Shaping a nanobody against a fish chemokine-like protein

The target is a chemokine interleukin-8-like domain-containing protein from Percomorphaceae: MSLKILSIALLLLSSCCHSSARPGSKSPCCAVVTSVDMSPEVVGQTYSEQAARGPCVKAIIFNTEFGALCADPDARWVKDLTAKMMKV

The starting binder is a 119-residue nanobody: EVQLVESGGGVVQPGGSLRLSCAASGSIYSIKLMAWYRQAPGKQRELVALITSRGFIGSADSVKGRFTISRVNAKDTVYLQMNSLRPEDTALYYCYMIQKRYDDLSNYWGQGTLVTVSS

The two are predicted to dock like this:
Amino acid sequence: MSLKILSIALLLLSSCCHSSARPGSKSPCCAVVTSVDMSPEVVGQTYSEQAARGPCVKAIIFNTEFGALCADPDARWVKDLTAKMMKV
Amino acid sequence: EVQLVESGGGVVQPGGSLRLSCAASGSIYSIKLMAWYRQAPGKQRELVALITSRGFIGSADSVKGRFTISRVNAKDTVYLQMNSLRPEDTALYYCYMIQKRYDDLSNYWGQGTLVTVSS
């Protein structure tokens, strides 16, 4: 599994976020978010949104060289950055 | 495999200072991020500070100006200098690392070092 993927998603920068134990399965969700300004580390032009559902919290998900970043949607830097990016 | 070993925790009075160290050993390839997290009793584990391979440094607002993360690349070691300590900084402090081998990302946690700030 995917303990590595789950750990990265869950614990990265107060933890974002991905089973199912099966390879190729859906990644785990963001269970916590961070408000630490990570805008210099965000790569690419896209982000995604996660709605609150079960153990998953409302989050903005950015890409970085070290994996997915679970960001607090209410943080100013997140609002500023997503205004310049494409939601997928 | 990688092991992270923290040291430097202890008991200190408010206003005091401590320096935490975390040494990474084992199969080290390309370290992308090292960080310090903390967890106080009854609270969620939270990010304190991080440093990336690009040299970016981020920290929680609650510790800005008081805590400084640094890294010595030649030794695969990260430090947390903690100044002006407060009782609310009392927690178990964990080292965290992400590394990349080829296209694979892996993460690792230390066992934690206890910091107690009390008179």

The site centers on the target's loop residues M38 and F66 and helical residues P40 and E41. Binder L33 in CDR1 and I98 and L105 in CDR3 rest against F66, with I98 also reaching target L12. In the binder's CDR2, L50 lies against M38, and F56 covers M38, P40 and E41. T52 touches F66 and hydrogen bonds to E41, while R54 hydrogen bonds to the backbone of P40.

All structures and effects here are computed, not measured. Numbering runs sequentially along each chain rather than following an antibody scheme. Each step changes the binder and is compared with the current lead, initially the starting design.

Would L33->F in CDR1 tighten or loosen the grip on the target? Tighten it, by prediction. Both side chains lie against target F66, though the pose shifts. A phenyl ring may offer that aromatic neighbor a better surface than branched leucine does. This becomes the current lead.

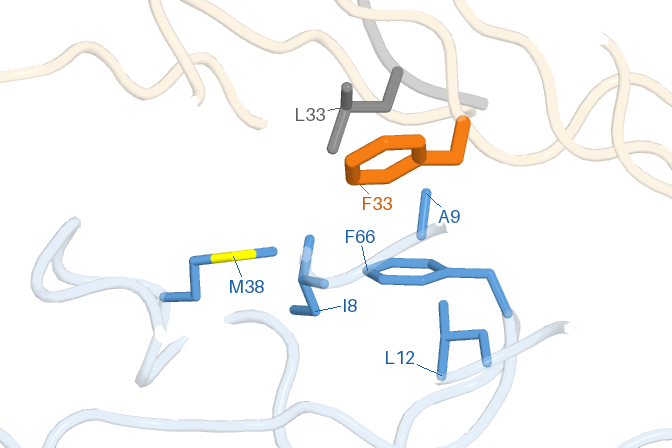
L33->F near target F66 and M38, with the old side chain in gray, the new one in orange and target residues in blue. The close-ups each come from a single predicted structure, whose polar contacts are dashed; the description keeps to bonds found in a majority of the models.

If S59->L in CDR2 and L105->A in CDR3 were made, would binding suffer? Yes, it is predicted to, and both are dropped. Position 59 only grazes target V36 either way, but alanine merely brushes target K26 and F66 where leucine sat firmly on F66. Binder R54 gains a salt bridge to target E41 and K100 a hydrogen bond to the E65 backbone, while T52 loses its bond to E41. Lost hydrophobic contact is a plausible cause, though neither substitution is isolated.

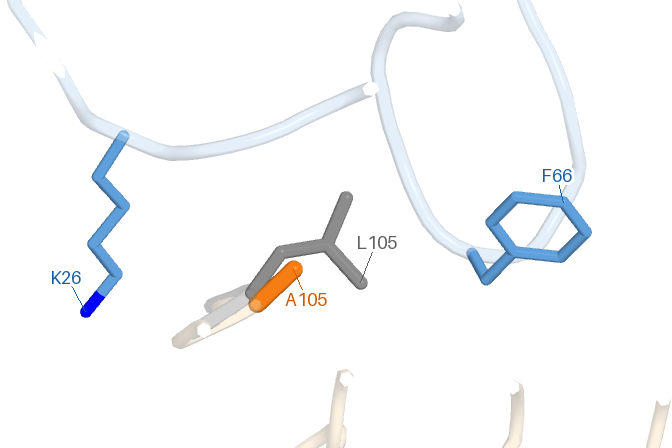
L105->A with target K26 and F66, the old binder overlaid on the new pose.

Should the CDR3 pair I98->V and N107->S be avoided? No, it boosts predicted binding, and both join the lead. Valine, one carbon smaller, keeps target F66 and adds G24 as the pose shifts. Serine skims target G24 and S25, where asparagine had no lasting partner. Smaller side chains may let the loop settle closer, but the credit belongs to the pair.

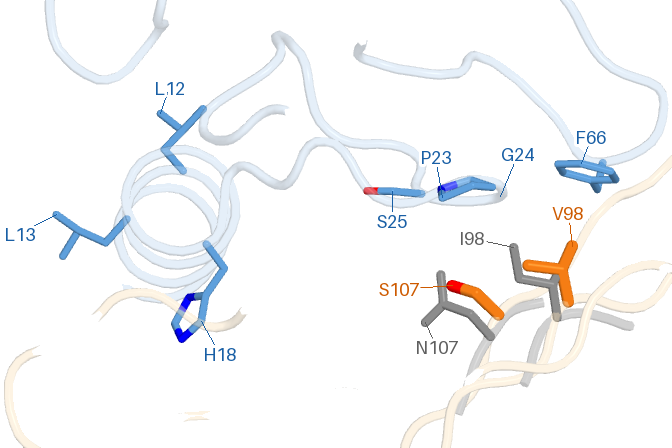
I98->V and N107->S near target G24, S25 and F66.

Is Y96->L in CDR3 good or bad for predicted binding? Very bad, and tyrosine stays. It lies against target R22 and P23 and hydrogen bonds to the P23 backbone. Leucine has neither the ring nor the hydroxyl, which may be why the variant finds no reliable pose.

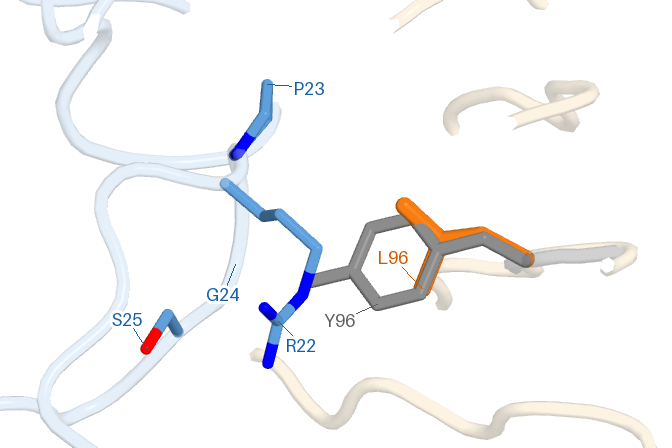
Y96->L near target R22 and P23, the variant overlaid on the lead's pose.

Does R101->Y in CDR3 make a better, worse or equivalent binder? A roughly equivalent one, as modelled, so the lead stands. Neither residue holds on to the target. A salt bridge appears between binder K32 and target E65 in the shifted pose, without a clear benefit.

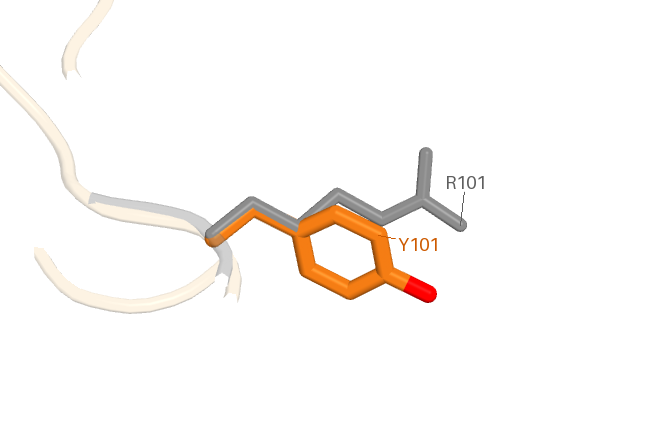
R101->Y, the old binder overlaid on the new pose, with no target residue close enough to draw.

Would a variant with F33->Q in CDR1 and Y96->R in CDR3 lose grip? Yes, its predicted grip loosens, and it is set aside. Phenylalanine now touches target P23 and F66, while glutamine keeps only F66. Arginine gives up the tyrosine's contacts with target R22 and P23, and a new backbone hydrogen bond from binder S107 to target G24 apparently cannot compensate. Either lost ring could be responsible.

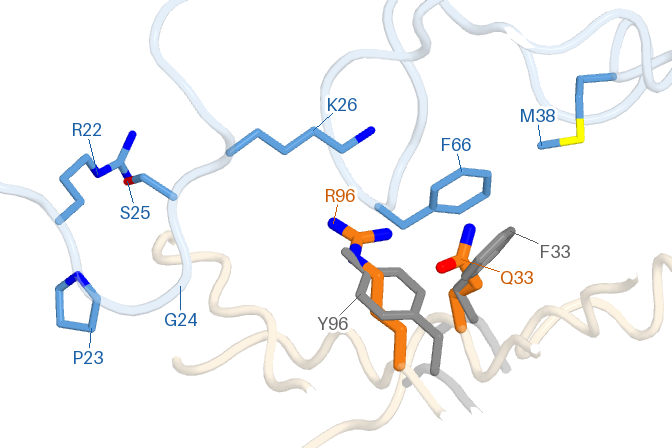
F33->Q and Y96->R near target R22, P23 and F66.

Would L105->S in CDR3 tighten or loosen the modelled grip? Loosen it greatly, so leucine remains. Leucine leans on target F66, whereas small, polar serine makes no consistent contact. Together with the alanine variant, this suggests that F66 needs a sizable nonpolar partner here.

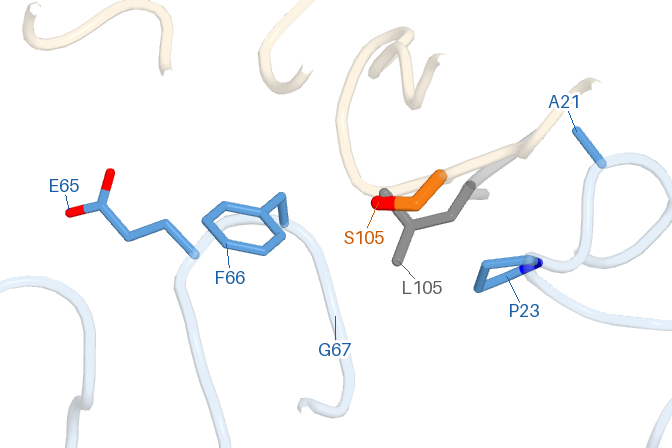
L105->S near target E65, F66 and G67.

If S30->D and F33->M were made in CDR1, would binding suffer? No, predicted binding improves, and the lead takes both. Position 30 stays off the target. Methionine lets go of target P23 but keeps F66, and in the shifted pose binder L50 also reaches F66 while K32 forms a salt bridge with target E65. A flexible sulfur-containing chain may mold well to the ring, though the aspartate could contribute indirectly.

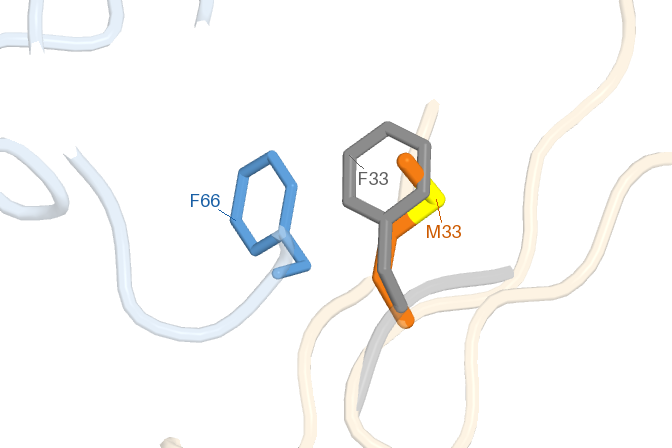
F33->M beside target F66, the old binder overlaid on the new pose.

Should T52->K in CDR2 with Y96->H in CDR3 be avoided? Yes, predicted binding drops sharply, and the pair is discarded. No credible pose emerges. Threonine hydrogen bonds to target E41 and nestles against E41 and F66, so lysine may be too long despite its complementary charge. Binder Y96 has no stable target contact in this lead, but histidine may still share the blame.

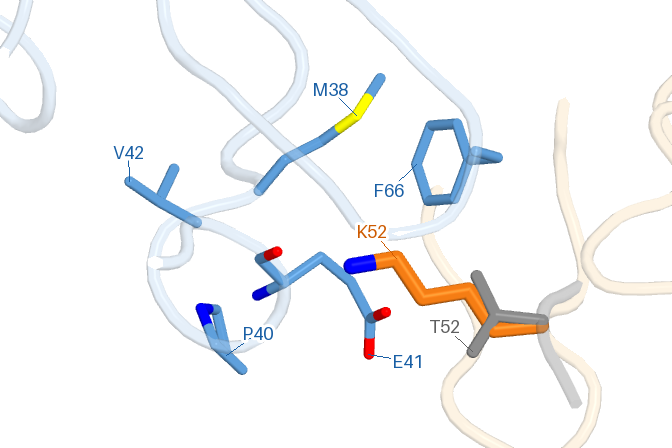
T52->K near target E41 and F66, the variant overlaid on the lead's pose.

Are L50->H in CDR2 and Y108->I in CDR3 good or bad for binding? Very bad, in the prediction, and neither is kept. Leucine spans target M38 and F66, while histidine touches only M38, and binder F56 loses M38 too. Position 108 is out of contact either way. A polar ring probably suits this greasy patch poorly, although an indirect effect from 108 remains possible.

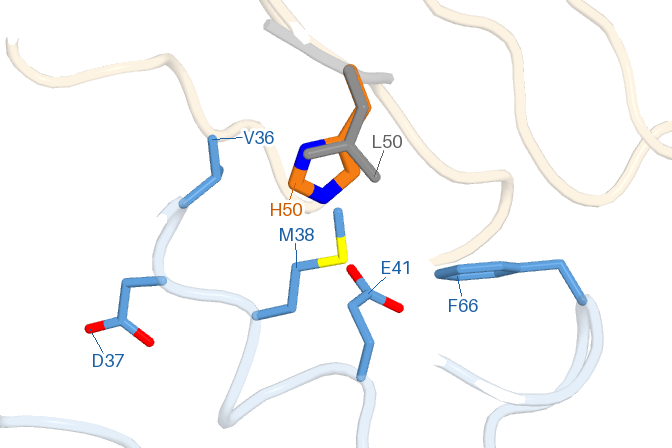
L50->H near target M38 and F66.

Does T52->Q alone give a better, worse or equivalent binder? A much worse one, by prediction, so threonine stays. Glutamine can also donate hydrogen bonds, yet the variant has no dependable pose. As with lysine, the inference is that the spot by target E41 and F66 suits a short side chain.

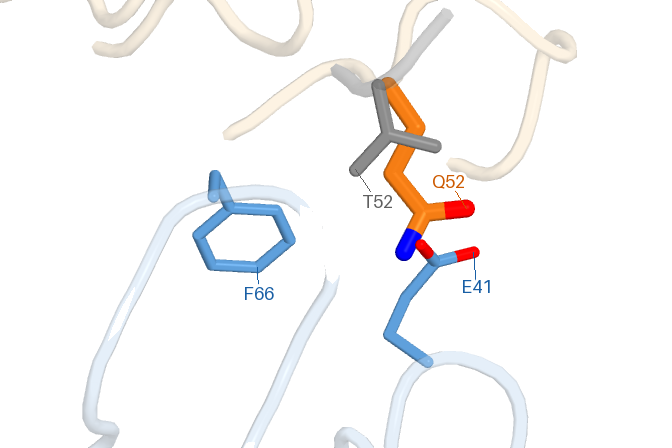
T52->Q beside target E41 and F66, the variant overlaid on the lead's pose.

Would an S107->R variant in CDR3 lose grip? No, its predicted grip stays about the same, and the lead is unchanged. Serine by now has no regular partner, and arginine reaches out to hydrogen bond with the backbone of target F66. The cost of pinning down a long, flexible chain may cancel the gain.

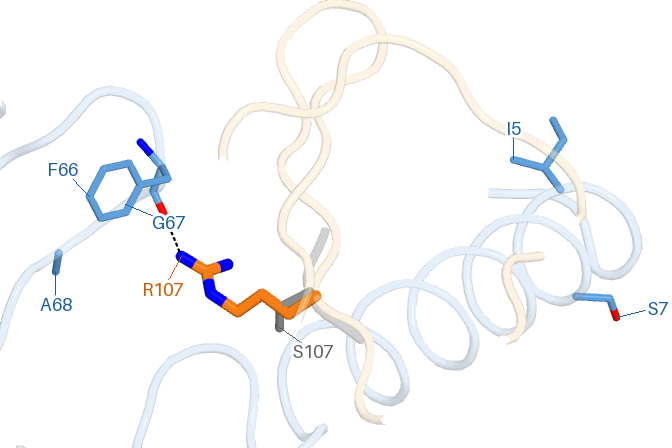
S107->R near target F66, G67 and A68.

Would M33->V in CDR1 with R54->M in CDR2 tighten or loosen the modelled grip? Loosen it severely, leaving no trustworthy pose, so both are rejected. Valine has less reach toward target F66. Methionine at 54 can make neither the arginine's hydrogen bond to the target P40 backbone nor its salt bridge to E65. Either loss could explain the result.

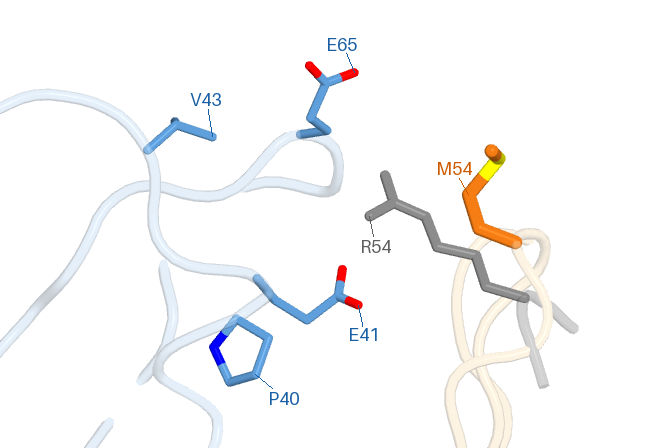
R54->M near target P40, E41 and E65.

If S59->N were made in CDR2, would binding suffer? No, it is expected to hold about steady, and serine is retained. Both small polar residues just skim target V36, so this edge position seems to contribute little.

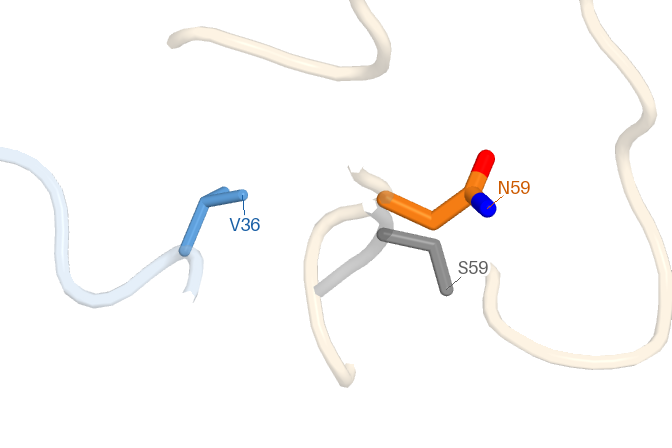
S59->N beside target V36.

Should V98->Y in CDR3 be avoided? Yes, predicted binding falls steeply, and valine stays. It fits against target F66, whereas the tyrosine variant yields no convincing pose. A large ring probably overcrowds a spot where valine and isoleucine both fit.

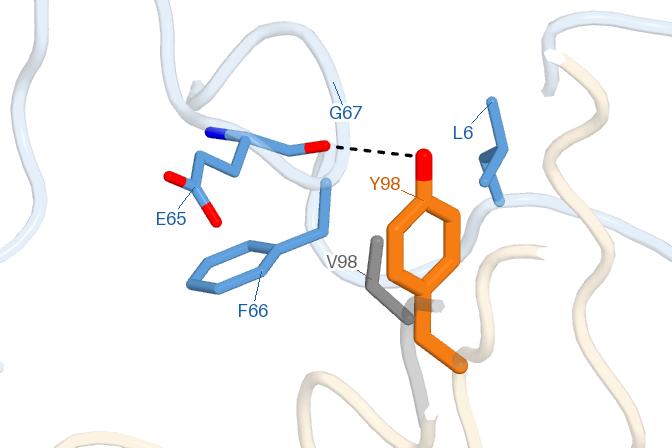
V98->Y near target E65, F66 and G67, the variant overlaid on the lead's pose.

Is M33->L, restoring the original CDR1 residue, good or bad for predicted binding? Bad, so methionine remains. Leucine still touches target F66, but the pose shifts, taking binder L50 off F66 and binder L47 off target T34. Unbranched methionine seems to let its neighbors seat better.

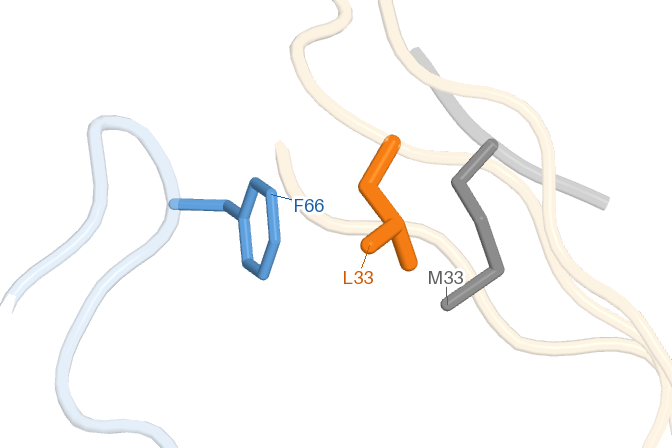
M33->L beside target F66.

The best design carries S30->D, L33->M, I98->V and N107->S. It is predicted to bind far better than the start, although its modelled interface is only moderately confident.

Its sequence is: EVQLVESGGGVVQPGGSLRLSCAASGSIYDIKMMAWYRQAPGKQRELVALITSRGFIGSADSVKGRFTISRVNAKDTVYLQMNSLRPEDTALYYCYMVQKRYDDLSSYWGQGTLVTVSS

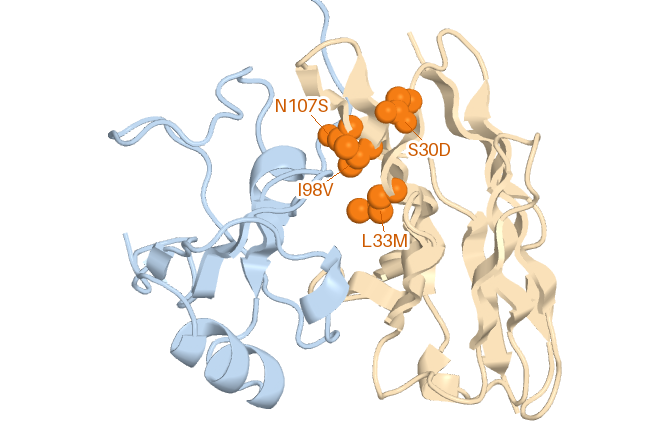
The whole final complex, with the target in pale blue, the binder in pale orange and side chains that differ from the start as orange spheres.

The predictions favor surrounding target F66 with nonpolar side chains of the right size: methionine at binder position 33, compact valine at 98, and leucine at 50 and 105. Binder L50 and F56 also cover target M38, and framework Q44 and L47 extend the contact to target V32, T34 and V36. Around that core, the favored design has short T52 hydrogen bonding to target E41, K32 and R54 pairing with target E65, and R54 bonding to the P40 backbone.

The predictions argue against long side chains at 52, a bulky ring at 98, small residues at 105 and, less certainly, a polar ring at 50. They also favor keeping Y96, since every variant replacing it fares worse, even though it ends without a steady target contact. Positions 59, 101 and 107 tolerate the single substitutions tried but gain nothing clear from them.